Scientist: A binder has to displace water from a protein surface and compensate for every hydrogen bond it interrupts. Here that surface belongs to glutaredoxin from Pseudomonadota, a small redox protein, and the binder is an 82-residue minibinder.

The target sequence is: MKPVTLYSTSHCPYCVNAKSLLARKGVTPNEIDVGSSPQALAQMMERTRRRTVPQIYIGELHVGGFDDLAALERRGELDGLLQG

The starting binder is: GPNPPLTLIRLTVVNKSDFEVIVFVRPPGRKVLARETADANSTQTFEFEAPKDVKLEDLEALLLLSGGDLSGVRVRLERVDQ

Co-folded model of the target and the binder:
């Protein structure tokens, strides 16, 4: 299983949805809370050039947010990306 | 506690998005002076203290949304002379 990184906040319904989808795949992401850490937020913005959560990486692949993750699942592509 | 001299800074957040926005205000390379949350579809004003040696033009406002995009969010910082 490739490592999964999830940038998140505590007030984030789409972050909950992303974690639920990943949990159904047996994946617990490495969560980075950017709502409580301006340093973590700055790192996310530099890495992704985005200012919204969730932001999801599978290994080095920037998937995007929940909608992007869900689209990979609907297309049957998510399992292969997680397995590597 | 003892932190003279201080100045008051006003942060105005116009949030025309459907999402809460978290705003961090900090001088470059220093600790956060304010962390404020503005409601969706609101205009809110916050005031916070800062050391007087903080230059207003050097302050960064880092914005974070839990969805959508930042096109509907505007922030303004101003010093409040007392």

What do we have to go on?

Colleague: All structures and binding effects here are inferred by computation, not observed in experiments. The starting design has no reliably predicted placement on the target. Each trial mutates the baseline, meaning the best design so far, and is compared with it.

Scientist: What does p.Leu62His do, in the binder's fifth strand?

Colleague: Predicted affinity falls. Histidine puts a polar ring in place of an aliphatic side chain, but neither version can be placed with confidence, so contacts cannot explain the result.

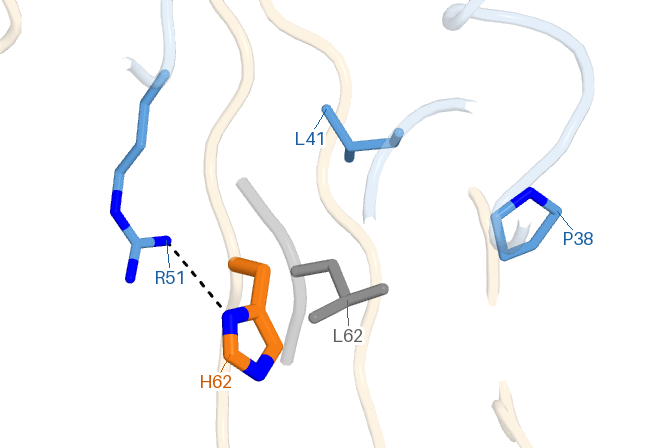
The p.Leu62His site, with the old side chain in gray, the new one in orange, and target Pro38, Leu41 and Arg51 in blue. Only one of the repeated predictions is pictured each time, with dashes for its possible hydrogen bonds; the text follows the consensus of the predictions, so the two can differ.

Scientist: And p.Ser66Tyr, in the loop after that strand?

Colleague: That is expected to reduce affinity too. Tyrosine keeps a hydroxyl but carries it on a much larger side chain. The binding geometry remains uncertain, and the starting design stays the baseline.

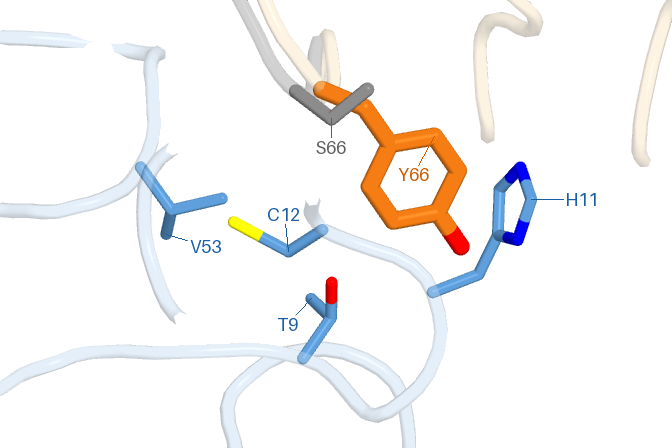
The p.Ser66Tyr site with target Thr9, His11, Cys12 and Val53.

Scientist: Back in the fifth strand, what about p.Leu64Val?

Colleague: Predicted affinity rises sharply, and this becomes the baseline. A defined binding mode now emerges, with binder Val64 nestled against target Val34, Leu41, Thr52 and Val53. Valine is shorter than leucine and branches at the beta carbon, which favors strand geometry. It may fit this largely nonpolar patch better, steady the strand, or both.

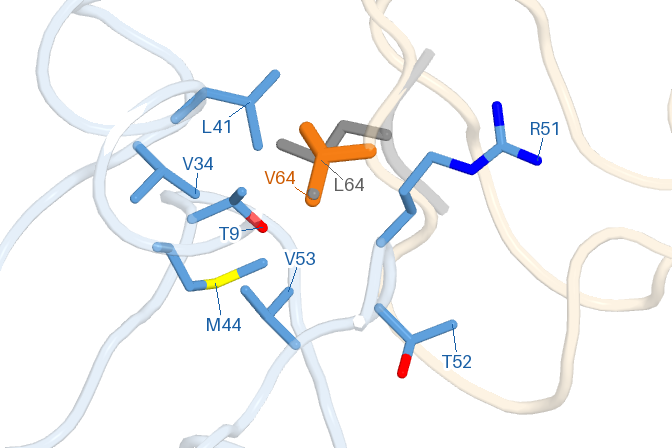
The p.Leu64Val site with target Thr9, Val34, Leu41, Met44, Arg51, Thr52 and Val53.

Scientist: With Val64 in place, how does the loop mutation p.Gly67Thr fare?

Colleague: It is predicted to be deleterious. Binder Gly67 makes a main-chain hydrogen bond to the backbone of target Val53, whereas threonine only grazes target Thr52, Gly65 and Asp67. The binder shifts, and its Phe19, Ile22 and Phe24 lose contact with target Tyr14, Thr9 and Gly35, respectively. Having no side chain probably lets glycine approach closely enough for backbone pairing.

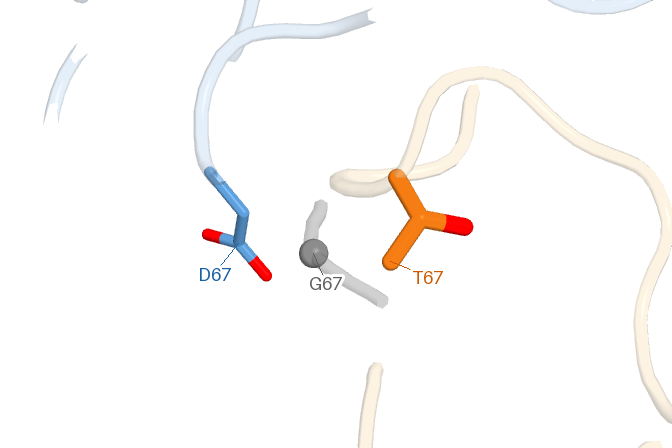
The p.Gly67Thr site with target Asp67, the old binder superimposed on the new pose.

Scientist: What happens with p.Arg35Val, in the third strand?

Colleague: The design is predicted to bind far worse. Binder Arg35 donates a hydrogen bond to the backbone of target Gly35. Valine's side chain has neither the reach nor a donor group, and with it the complex no longer has a dependable arrangement.

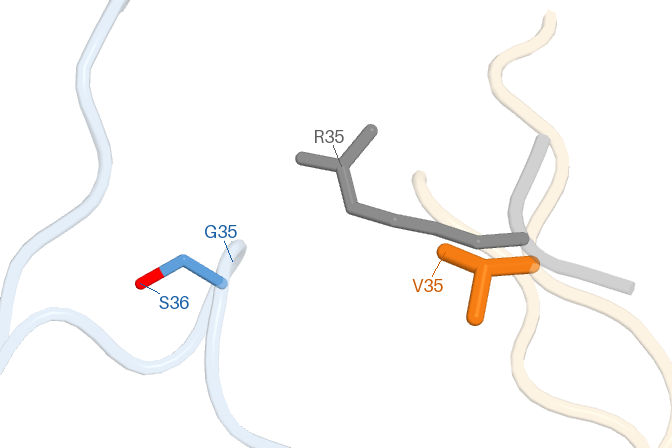
The p.Arg35Val site with target Gly35 and Ser36.

Scientist: And p.Phe24Met, in the second strand?

Colleague: Predicted affinity falls steeply. Binder Phe24 lies across target Gly35, Ser36, Ser37, Pro38 and Leu41. Methionine retains all but Ser36, and binder Leu62 even gains contact with target Pro38. So small a change in contacts hardly explains the loss, though a flat, rigid ring may cover this stretch better than a flexible chain.

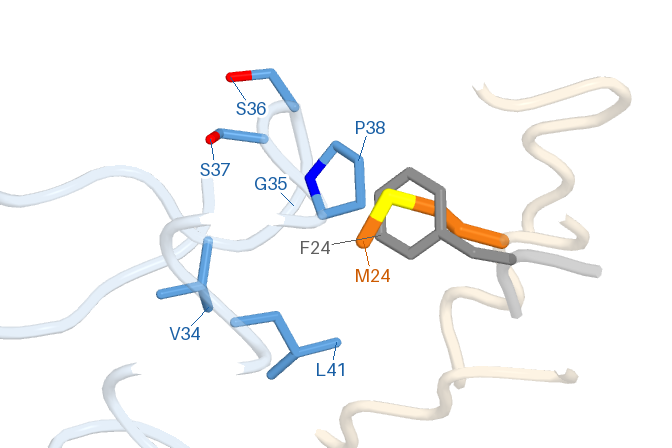
The p.Phe24Met site with target Val34, Gly35, Ser36, Ser37, Pro38 and Leu41.

Scientist: What about methionine in a loop, with p.Leu70Met?

Colleague: That is expected to enhance affinity, so Met70 joins Val64 in the baseline. Both leucine and methionine rest against target Arg51, and elsewhere binder Ser66 gains a hydrogen bond to target Thr9. Unbranched methionine may adapt better to arginine's long side chain and let the loop settle.

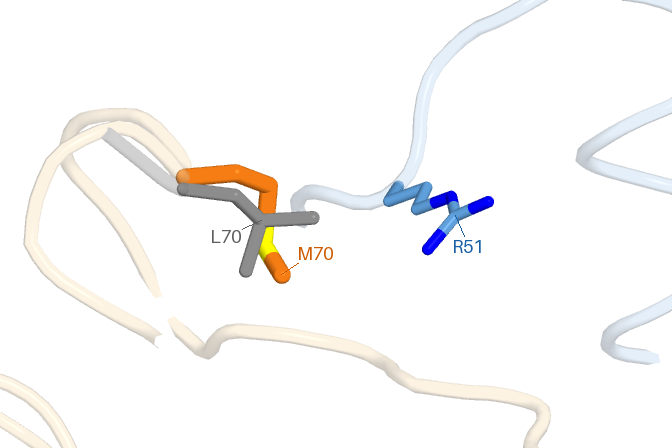
The p.Leu70Met site with target Arg51.

Scientist: In the same loop, what comes of p.Ser66Asn?

Colleague: It is predicted to be highly damaging. Binder Ser66 hydrogen-bonds to target Thr9 and the His11 backbone, and sits against Cys12. Asparagine preserves these interactions and adds packing with target Thr9 and Val53, so lost contacts are not the explanation. The site may want a small residue, which would also fit the earlier tyrosine result.

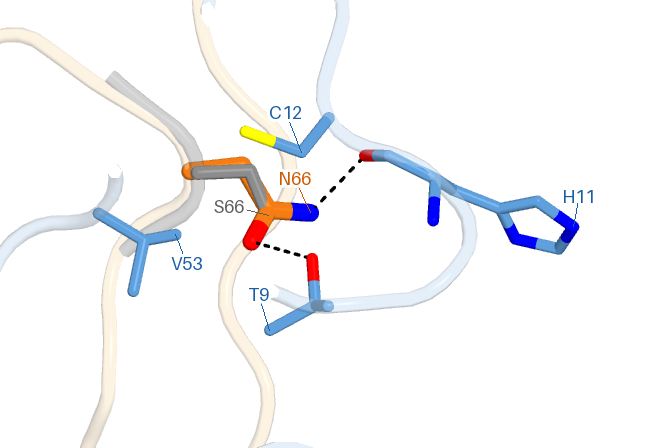
The p.Ser66Asn site with target Thr9, His11, Cys12 and Val53.

Scientist: How about p.Glu20Ser, in the loop before the second strand?

Colleague: This design is predicted to bind worse. Binder Glu20 both hydrogen-bonds to target His11 and lies against it, while serine makes only glancing contact. The bond from binder Ser66 to target Thr9 also disappears. Glutamate's length and carboxylate probably make it the better partner for the histidine ring.

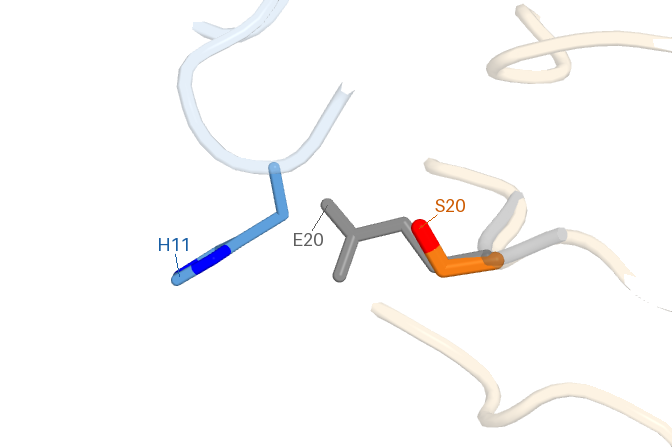
The p.Glu20Ser site with target His11.

Scientist: What does reversing a loop charge with p.Lys31Asp do?

Colleague: It is predicted to be neutral, and the baseline keeps Lys31. Neither residue makes lasting contact with the target, which is probably why the charge matters little.

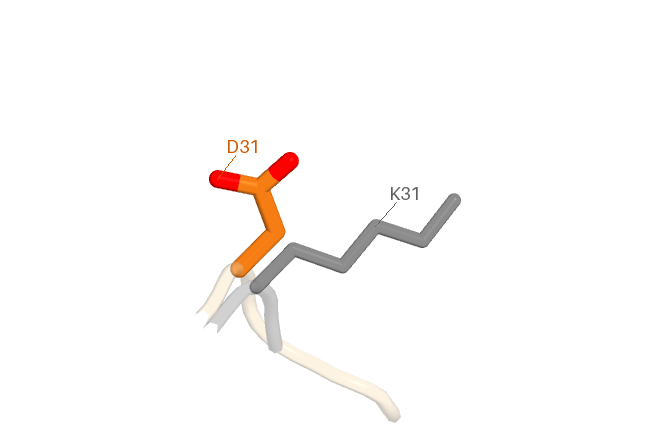
The p.Lys31Asp site, with no target residue near enough to be drawn.

Scientist: And p.Gly68Asn, in the loop following the fifth strand?

Colleague: It is predicted to be tolerated, with no clear gain, so it is not carried forward. Binder Gly68 skims target Tyr14 and Thr52, while asparagine makes fuller contact with Tyr14. That contact may be offset by the cost of taking an amide out of water.

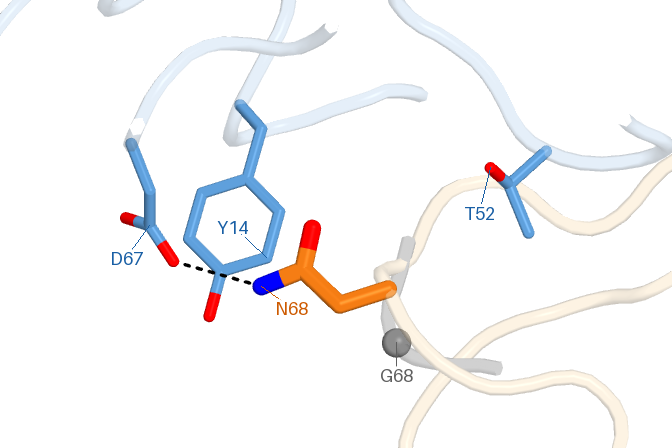
The p.Gly68Asn site with target Tyr14, Thr52 and Asp67.

Scientist: Returning to the second strand, what about p.Phe24Val?

Colleague: It is expected to reduce affinity greatly. In this baseline, binder Phe24 covers target Gly35, Ser37, Pro38 and Leu41. Valine has no persistent partner on the target, and the binder docks differently. Although valine suits strands, it seems too short to replace the ring.

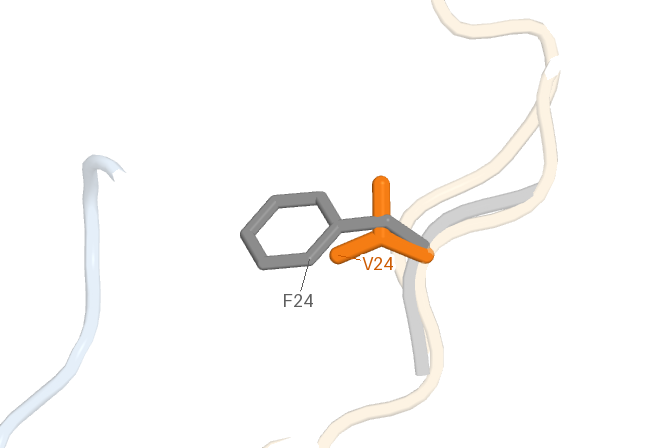
The p.Phe24Val site, with the old binder superimposed on the new pose and no target residue near enough to be drawn.

Scientist: And valine in the fifth strand, with p.Leu62Val?

Colleague: That is predicted to be strongly deleterious. Binder Leu62 leans on target Pro38, and with valine the binder's placement becomes uncertain. Together with the histidine trial, this suggests a need for both nonpolar character and reach. The same substitution helps at binder position 64, so its value depends on the surroundings.

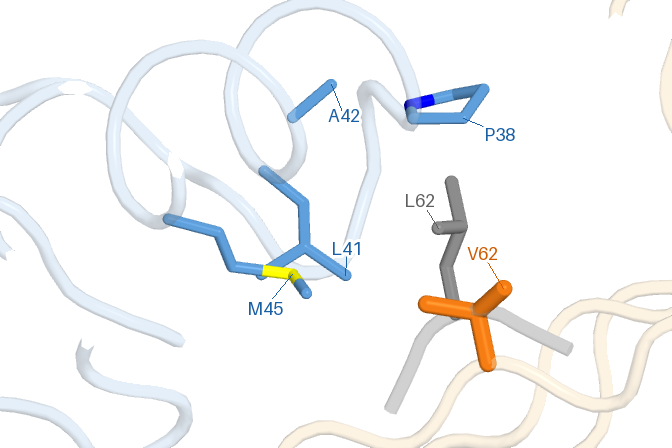
The p.Leu62Val site with target Pro38, Leu41, Ala42 and Met45.

Scientist: Isoleucine is a little larger than valine. How does p.Phe24Ile fare?

Colleague: Predicted affinity again falls a long way. The ring's contacts with target Gly35, Ser37, Pro38 and Leu41 give way to a faint brush with Thr9 in a different binding mode. Methionine, valine and isoleucine all fall short, so this position appears to need phenylalanine's broad face as well as its hydrophobicity.

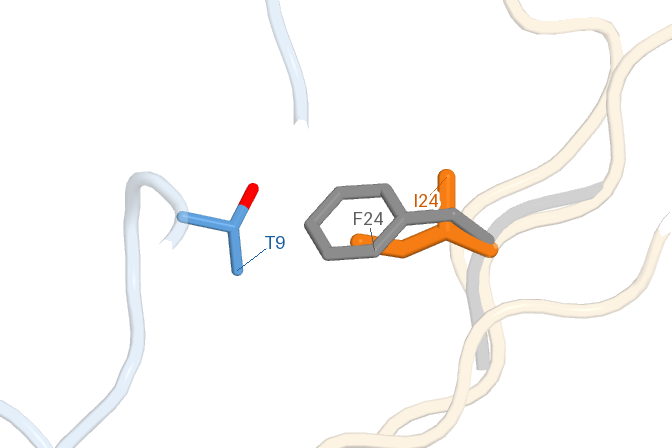
The p.Phe24Ile site with target Thr9, the old binder superimposed on the new pose.

Scientist: What does p.Arg35Asn do in the third strand?

Colleague: It is predicted to be damaging. Arginine's hydrogen bond to the backbone of target Gly35 is replaced by marginal contact with that residue. Asparagine can donate hydrogen bonds but, like valine, is probably too short to span the gap.

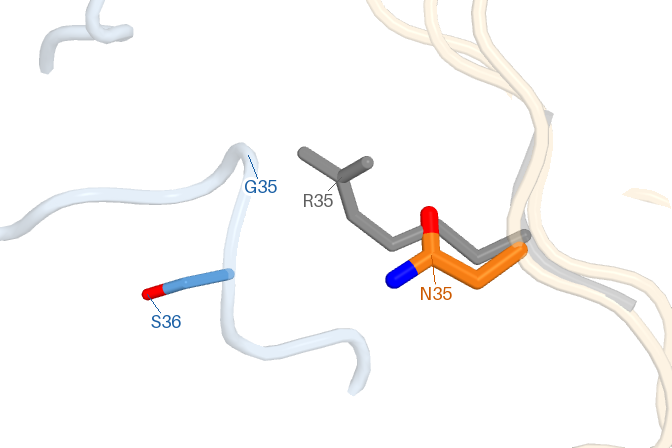
The p.Arg35Asn site with target Gly35 and Ser36.

Scientist: And p.Leu65Gln, in the fifth strand?

Colleague: The design is predicted to bind much worse. Either residue forms main-chain hydrogen bonds with the backbone of target Arg51 and Val53. Elsewhere, however, binder Glu20 loses its packing against target His11, and binder Val64 loses target Thr9. Leucine may support the binder's local structure, but the contacts do not establish the cause.

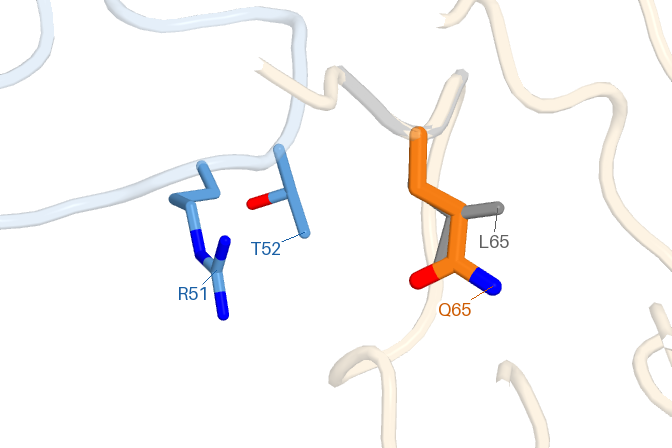
The p.Leu65Gln site with target Arg51 and Thr52.

Scientist: In that same strand, what about p.Leu63Ala?

Colleague: It is predicted to be beneficial and enters the baseline. Binder Leu63 only lightly meets target Leu41, Met45 and Arg51, and alanine keeps slight contact with Leu41 and Arg51. Binder Val64 loses target Thr9 here too, so that contact seems dispensable. No new interaction accounts for the gain, though removing poorly used bulk may help the surfaces fit.

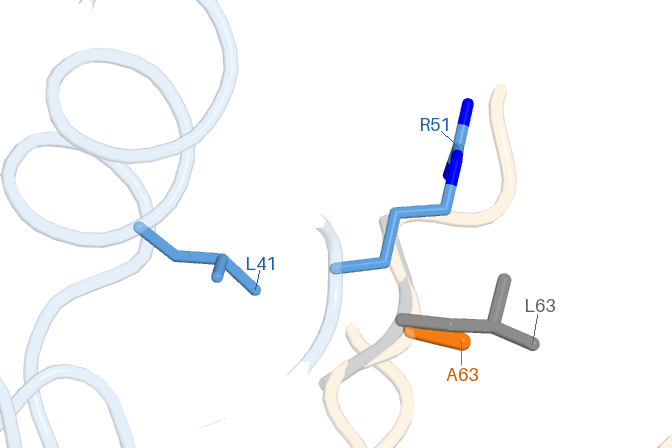
The p.Leu63Ala site with target Leu41 and Arg51.

Scientist: Which design comes out best overall?

Colleague: The one carrying p.Leu64Val, p.Leu70Met and p.Leu63Ala. It is predicted to bind far better than the starting design, and its interface is modelled with confidence.

Its sequence is: GPNPPLTLIRLTVVNKSDFEVIVFVRPPGRKVLARETADANSTQTFEFEAPKDVKLEDLEALAVLSGGDMSGVRVRLERVDQ

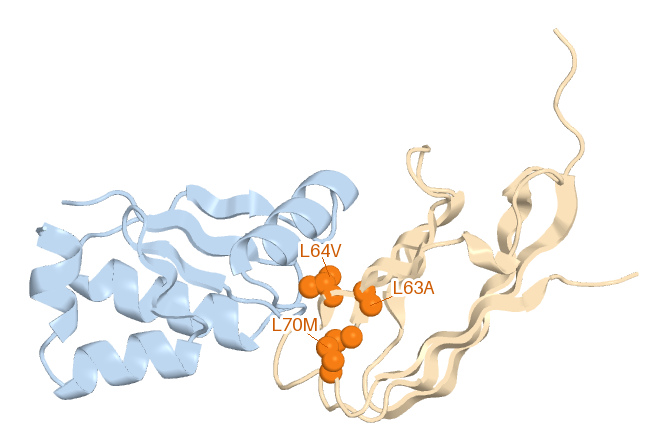
The whole final complex, with the target in pale blue, the binder in pale orange, and side chains that differ from the start as orange spheres.

Scientist: So what does this target want from a binder?

Colleague: The predictions favor a strand and adjoining loop that approach closely enough to pair backbones: binder Leu65 with target Arg51 and Val53, and binder Gly67 with Val53. Beside them, a compact hydrophobic residue, binder Val64, suits the patch of target Val34, Leu41, Thr52 and Val53. A small polar residue, binder Ser66, suits target Thr9, His11 and Cys12. Alanine is preferred over leucine at binder position 63, as is flexible methionine at position 70, against target Arg51.

Around that center, they favor breadth and reach. Binder Phe24 lays an aromatic ring over target Gly35 through Pro38 and Leu41. The long polar side chains of binder Arg35 and Glu20 hydrogen-bond to the target's Gly35 backbone and to His11, respectively. Binder Leu62 supplies nonpolar contact, with target Met45 in the final model. Binder Phe19 meets target Tyr14, Ile22 meets Thr9 and Gly35, and Val32 meets Pro38, although no trial varies these positions.

The predictions argue against enlarging binder Ser66 or Gly67, shortening Glu20, Arg35 or Leu62, making Leu62 or Leu65 polar, and trading Phe24 for a nonaromatic side chain.